# Substitutions in a minibinder against a YcxB-like C-terminal domain-containing protein

The target is the YcxB-like C-terminal domain-containing protein of *Acetivibrio straminisolvens*.

Target sequence: MFFQPVILLVNVNRMYNNDAMLKKSFKYSFYKYHYIIDSFGGTSRIECKNLVKITELKFSFLLYISPKLFHMVPKRVFDGKEDDLEKFRQLMNEYRGHKLQSKV

Starting binder sequence: NLEITISVKDMMRALLAALKDDDDEEAIAILINLGFLYGDDSDDDDDDDEDEIKNFLKLFKPIVKNDKDAAEVIYEIISN

Co-folded model of the target and the binder:
Amino acid sequence: MFFQPVILLVNVNRMYNNDAMLKKSFKYSFYKYHYIIDSFGGTSRIECKNLVKITELKFSFLLYISPKLFHMVPKRVFDGKEDDLEKFRQLMNEYRGHKLQSKV
Amino acid sequence: NLEITISVKDMMRALLAALKDDDDEEAIAILINLGFLYGDDSDDDDDDDEDEIKNFLKLFKPIVKNDKDAAEVIYEIISN
């Protein structure tokens, strides 16, 4: 039991010692009806109608692609870009509206 | 359209913010997501991971909240 928190900290330390993992970044491109994630290994396309739910937390947005899996958008990426944060909130509301229409 | 670049460091800083704000639900969600991103080579029989994360939060959160030096150490690990 106690070694599980240590394992989590060891994983953080391993991530620190592996600069490639720390430098990993993902480019998100949000469009009206889908978004695209670009990474080193490829490109993923997610249709907004296939999102299970979109949750806004205090520090992040969670875009659930299944009951257990989500993409996270930390709000801190919008620091100094309040117009972009408002655009993102509006787009998430539009995504929610498209999902409701497509369900029934 | 809107383009955003999100790094692993951005996610870890969001975790630290949630821990400092007593936002346990957000901290758990971030920890689960970081575990899936970081430990992709572990076994698949990990239905107990959420319970272990909750136990970690019980141990970890008082240290972060009551000791700026502990939070600074975690911040240094994340930043470096």

All structures and changes in binding described here are computed predictions, not experimental observations.

## Round 1: Glu76Phe

Relative to the starting design, Glu76Phe is predicted to bind about the same. Glu76, in the binder's fourth helix, has no stable target contact, whereas phenylalanine reaches target Leu8. The binder shifts, gaining some contacts but losing those with target Pro5 and Tyr16, so the changes may cancel. The starting design remains the running best.

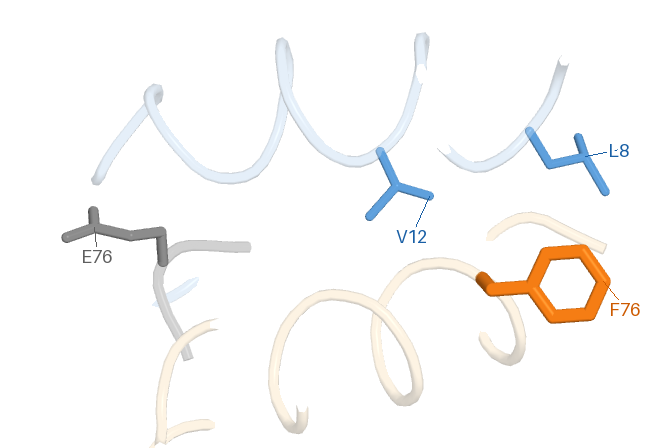
Glu76Phe near target Leu8 and Val12, with the old binder overlaid on the new pose, the old side chain gray, the new one orange and target residues blue. Only one of the repeated predictions is pictured each time, with dashes for its possible hydrogen bonds; the text counts only contacts that most of the models share.

## Round 2: Ile6Val + Glu26Asp + Leu31Glu

The affinity of the Ile6Val + Glu26Asp + Leu31Glu variant is estimated to be lower than that of the running best. Before the change, binder Ile6 lies against target Tyr28, Val73 and Pro74, binder Glu26 hydrogen-bonds to target Lys58 through Ser60, and binder Leu31 has no lasting contact. The variant cannot be placed reliably, so its contacts offer no explanation. Shortening the two interface side chains is a plausible cause, and the set is dropped.

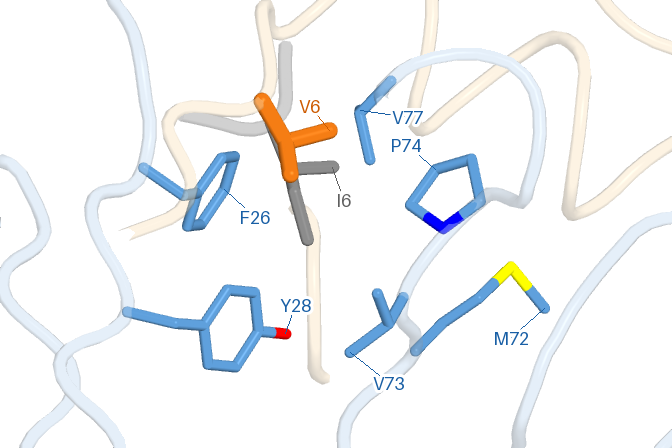
Ile6Val with target Phe26, Tyr28, Val73 and Pro74.

## Round 3: Met11Tyr

In the binder's first helix, Met11Tyr strengthens predicted binding. Methionine contacts only target Met72. Tyrosine keeps that contact, hydrogen-bonds to the same residue's backbone and reaches target Phe26 and Pro74. An aromatic ring tipped with a hydroxyl appears to suit this nonpolar patch with its accessible backbone. The variant becomes the running best.

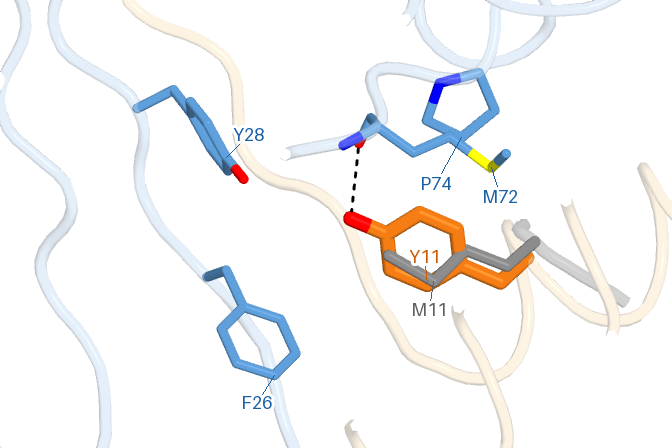
Met11Tyr with target Phe26, Tyr28, Met72 and Pro74.

## Round 4: Leu2Ile + Ile4Val + Asp10Thr + Ala17Ser

With Leu2Ile + Ile4Val + Asp10Thr + Ala17Ser in place, modelled binding falls. Binder strand positions 2 and 4 keep their backbone hydrogen bonds while changing some packing partners, and Ser17 still meets target Phe59. Binder Thr10 cannot form the salt bridge that aspartate makes with target Arg76. That loss may explain the decline, although no substitution is isolated. The running best is unchanged.

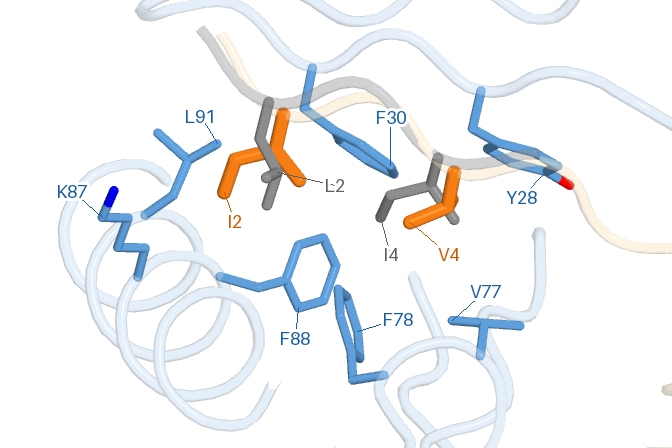
Ile4Val and Leu2Ile with target Tyr28, Phe30, Phe78 and Phe88.

## Round 5: Ile4Val + Ala29Ile + Asp40Arg + Asp44Asn

With Ile4Val + Ala29Ile + Asp40Arg + Asp44Asn, the binder is predicted to outperform the running best. In its second helix, Ala29 only grazes target Leu62 and Phe70, whereas the larger isoleucine rests against both. Binder Val4 stays paired with target Tyr28, and its side chain trades target Phe30 and Phe88 for that tyrosine. Binder Arg40 just brushes target Asn11, and loop position 44 remains uninvolved.

Better hydrophobic filling at position 29 is a likely contributor, but its share cannot be separated from the rest. All four substitutions are carried forward.

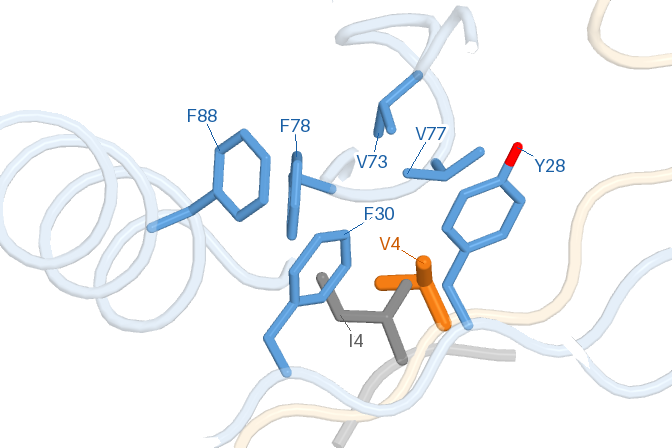
Ile4Val with target Tyr28, Phe30, Val77, Phe78 and Phe88.

## Round 6: Thr5Ala + Val8Ile + Asp45Ala

Relative to the running best, Thr5Ala + Val8Ile + Asp45Ala is expected to bind about equally well. Binder position 8 exchanges target Tyr16 for Met15 and Phe26, while binder Tyr38 loses target Lys24 and Phe26. Binder position 5 stays marginal, and position 45 still has no partner. Packing seems merely redistributed, and the set is not kept.

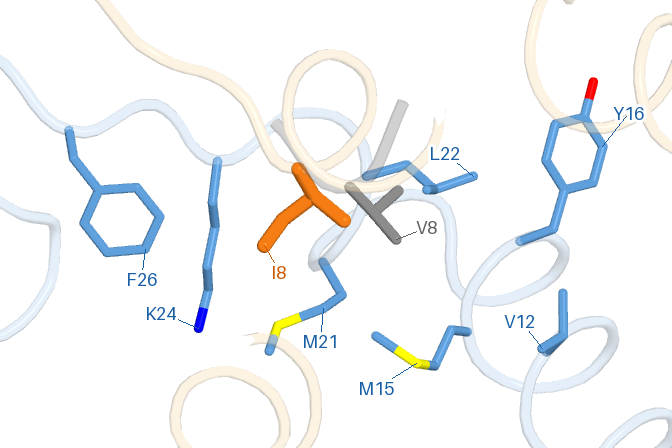
Val8Ile with target Met15, Tyr16 and Phe26.

## Round 7: Glu26Leu

The affinity of the Glu26Leu variant is estimated to be far lower than that of the running best. Glu26, in the binder's second helix, hydrogen-bonds to the backbone of target Lys58, Phe59 and Ser60 and to the Ser60 side chain. Leucine's side chain cannot accept hydrogen bonds and finds no stable contact, and the binder shifts. The carboxylate therefore appears to anchor the binder to this target loop, and Glu26 is retained.

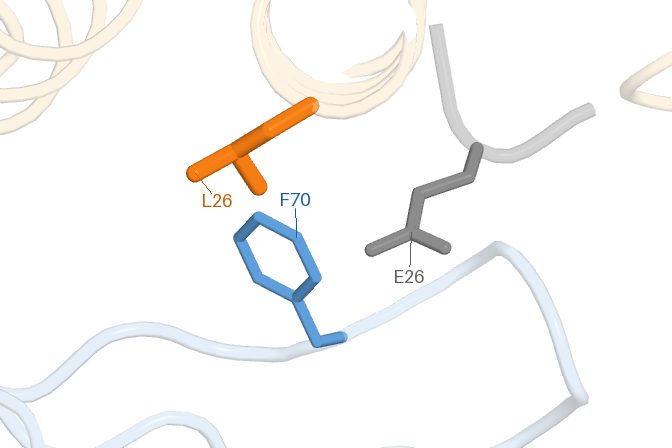
Glu26Leu with target Phe70, the old binder overlaid on the new pose.

## Round 8: Asp45Val

In a binder loop, Asp45Val leaves predicted binding essentially as it is. Neither side chain engages the target consistently, which probably explains the indifference to charge here. Binder Val8 and Lys9 lose contact with target Tyr16 at no evident cost. The running best stands.

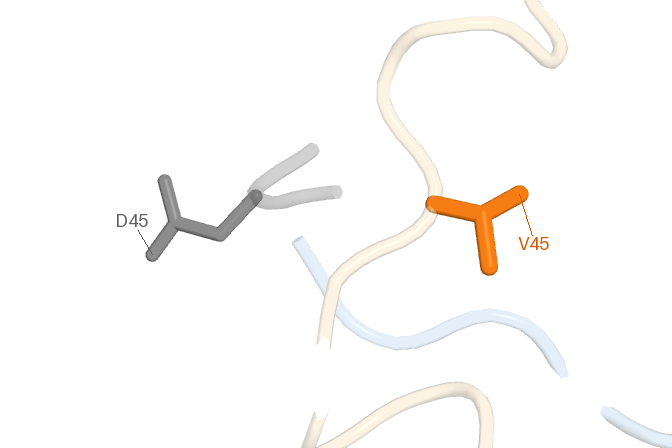
Asp45Val, the old binder overlaid on the new pose, with no target residue near enough to draw.

## Round 9: Asn1Met + Lys9Phe + Tyr38Leu

With Asn1Met + Lys9Phe + Tyr38Leu in place, computed binding stays about level. Binder Met1 still touches target Tyr31 but lacks asparagine's hydrogen bond, and Phe9 meets target Tyr16 more loosely than lysine does. Binder position 38 keeps target Met15 and gains Val12, but gives up Phe26 and Lys24, including a hydrogen bond to the latter's backbone. These hydrogen bonds seem dispensable or compensated. The set is not adopted.

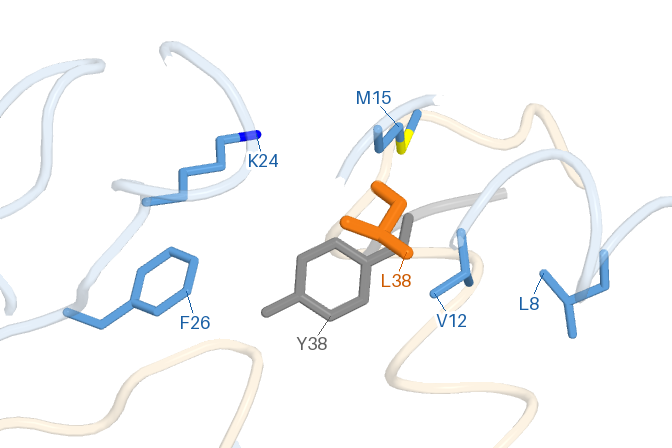
Tyr38Leu with target Val12, Met15, Lys24 and Phe26.

## Round 10: Arg13Asp + Ala17Asp + Phe36Arg

With Arg13Asp + Ala17Asp + Phe36Arg, the binder is predicted to outperform the running best. Binder Arg13 holds a positive charge close to target Arg76. Asp13 removes that like-charge pairing, and Asp17, one helical turn away, forms a salt bridge with Arg76 while still touching target Phe59. Binder Arg36, unlike phenylalanine, hydrogen-bonds to the backbone of target Lys68 and lies against Leu69.

Better charge matching around Arg76 is a reasonable explanation, though the pose also shifts and no substitution is tested alone. All three join the running best.

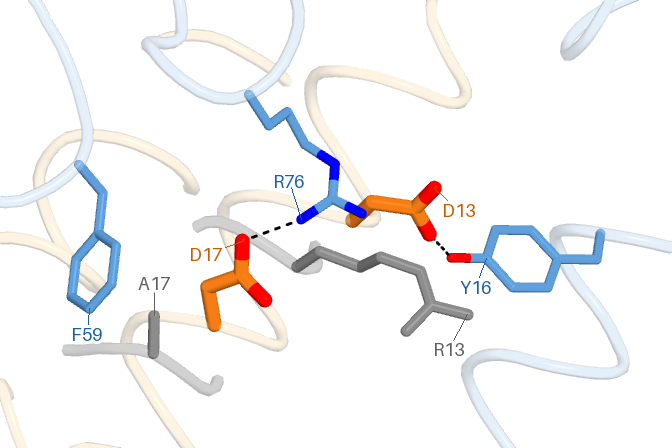
Arg13Asp and Ala17Asp with target Tyr16, Phe59 and Arg76.

## Round 11: Leu2Ile

Relative to the running best, Leu2Ile is predicted to bind about the same. Binder position 2 keeps its backbone hydrogen bond to target Phe30 and its contact with Phe88, exchanging Asp84 for Lys87 and Leu91 as the pose moves. This end of the strand seems to accept either isomer, and leucine stays.

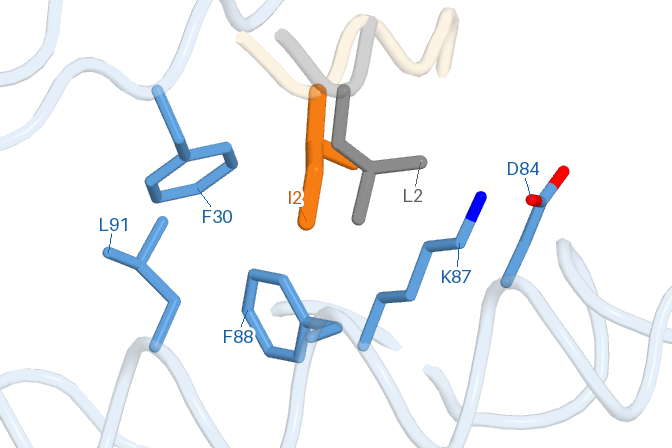
Leu2Ile with target Phe30, Asp84, Lys87, Phe88 and Leu91.

## Round 12: Val4Ala + Ile6Leu + Asn66Trp + Asp67Lys

The affinity of the Val4Ala + Ile6Leu + Asn66Trp + Asp67Lys variant is estimated to be far below that of the running best. Binder Ala4 preserves the strand pairing but no longer reaches target Val77 and Phe78. Binder Leu6 keeps isoleucine's partners, and Trp66 and Lys67 make no lasting contact. Lost hydrophobic packing at position 4 is the most visible candidate, though altered shape at position 6 and a shifted pose may contribute. The set is discarded.

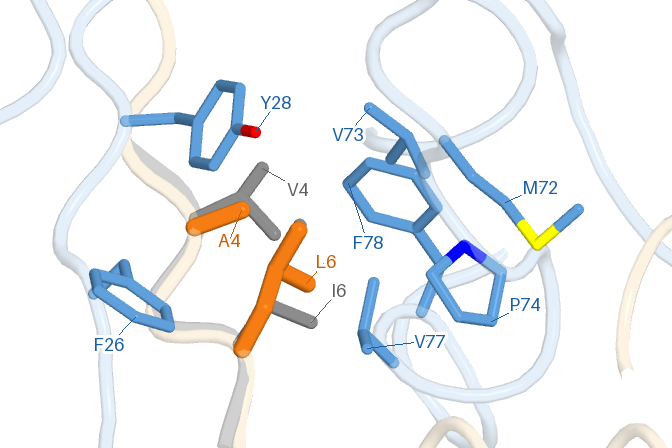
Ile6Leu and Val4Ala with target Tyr28, Val73, Val77 and Phe78.

## Round 13: Val8Asp + Ile30Thr + Glu76Phe

Spread over three binder helices, Val8Asp + Ile30Thr + Glu76Phe weakens predicted binding. Binder Asp8 keeps its backbone hydrogen bond with target Lys24 but loses Met21, and binder Thr30 still touches target Met72. Binder Phe76, neutral by itself in round 1, gains target Leu8, Val12 and Met15. The cost thus probably comes from placing polar groups against nonpolar surface at position 8, position 30 or both. None of these substitutions is kept.

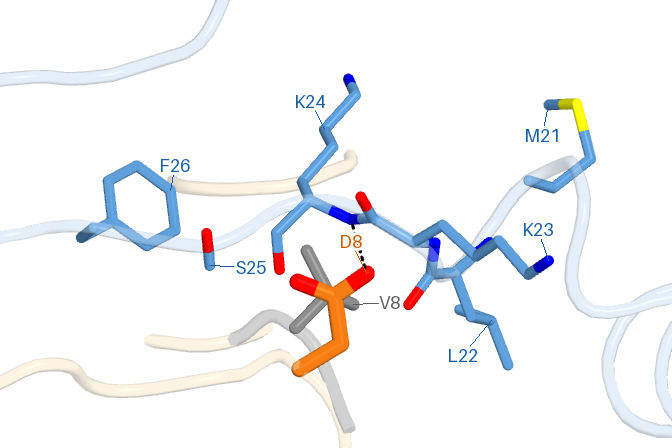
Val8Asp with target Met21, Leu22 and Lys24.

## Round 14: Asn1Ser + Leu2Asn + Arg36Glu + Pro62Phe

With Asn1Ser + Leu2Asn + Arg36Glu + Pro62Phe in place, modelled binding holds roughly steady. Binder Ser1 still meets target Tyr31, and position 62 remains without a partner. Binder Asn2 keeps the backbone pairing but loses target Asp84 and Phe88, while binder Glu36 loses target Lys68 and Leu69. This tolerance suggests that the aspartates matter more than Arg36 in round 10. The running best is retained.

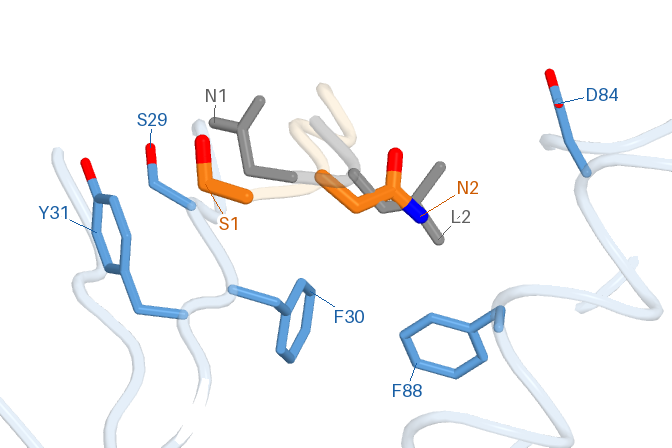
Leu2Asn and Asn1Ser with target Phe30, Tyr31, Asp84 and Phe88.

## Round 15: Ile77Leu

With Ile77Leu, the binder is expected to match the running best. Although the pose moves, neither side chain at this fourth-helix position holds a target contact, so the conservative exchange probably has little to act on. Isoleucine is kept.

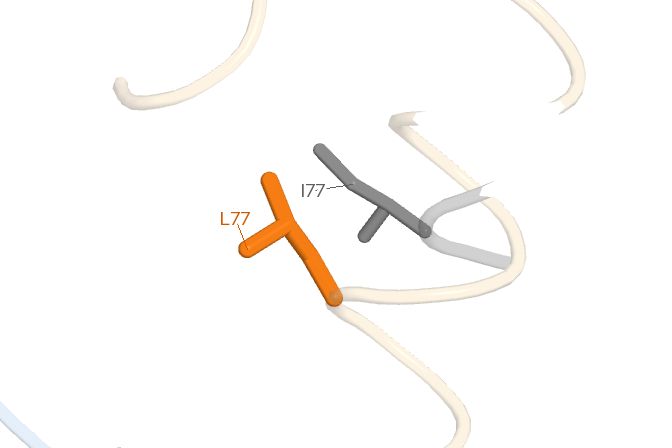
Ile77Leu, with no target residue near enough to draw.

## Round 16: Ile6Leu + Leu19Pro + Ile30Val + Asn66Phe

Relative to the running best, Ile6Leu + Leu19Pro + Ile30Val + Asn66Phe is predicted to bind far worse. Beforehand, binder Ile6 sits in the paired strand and Ile30 covers target Met72, while binder Leu19 and Asn66 make little or no contact. No reliable pose emerges, leaving the cause uncertain. Proline may disrupt the first helix, but Ile6Leu also appears in the large loss of round 12. The set is rejected.

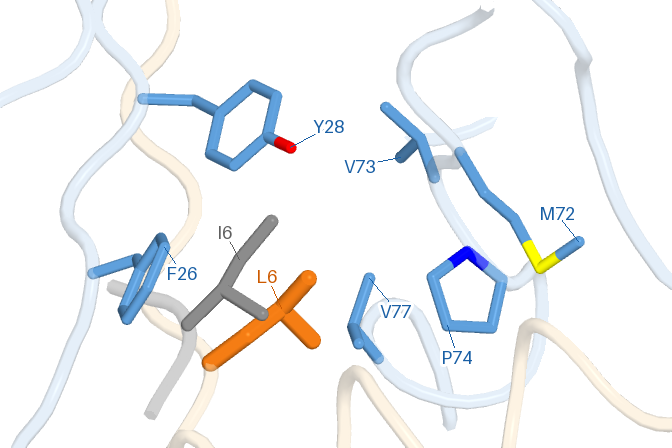
Ile6Leu with target Tyr28, Val73, Pro74 and Val77.

## The final design and what the predictions favor

The best design is that of round 10, which carries Ile4Val + Met11Tyr + Arg13Asp + Ala17Asp + Ala29Ile + Phe36Arg + Asp40Arg + Asp44Asn. It is predicted to bind far better than the starting design, and its interface is modelled with confidence.

Final binder sequence: NLEVTISVKDYMDALLDALKDDDDEEAIIILINLGRLYGRDSDNDDDDDEDEIKNFLKLFKPIVKNDKDAAEVIYEIISN

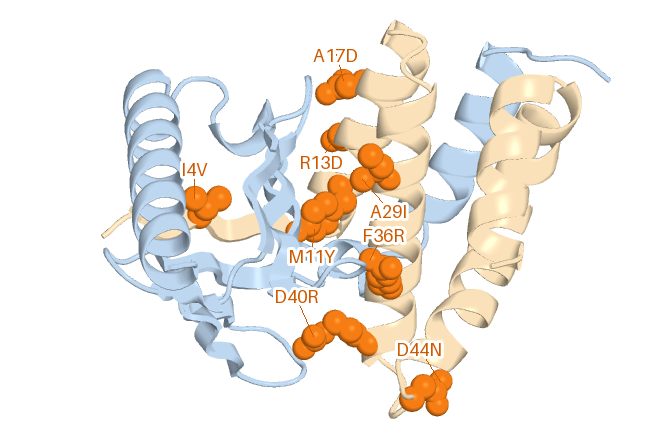
The final complex, with the target pale blue, the binder pale orange and side chains that differ from the start as orange spheres.

The predictions favor a binder strand whose positions 2, 4 and 6 pair with the backbone of target Phe30, Tyr28 and Phe26. Position 2 tolerates varied side chains, whereas position 4 appears to need at least valine's nonpolar bulk. Isoleucine is the safest choice at position 6, since every variant replacing it fares worse, though always alongside other substitutions.

The clearest preferences, each isolated by a single substitution, are for binder Glu26 against the target's Lys58 to Ser60 backbone and binder Tyr11 against target Phe26, Met72 and Pro74. Grouped substitutions also point to acidic residues at binder positions 10, 13 and 17, near target Arg76. They suggest aliphatic residues at binder position 29 against target Leu62 and Phe70, at 30 against Met72, and at 8 against Met21 and Leu22.

Changes at binder positions 45, 76 and 77 bring no predicted gain. The predictions argue most directly against removing the Glu26 carboxylate, and more tentatively against alanine at position 4, polar residues at 8 or 30, proline within the first helix, and positive charge beside target Arg76.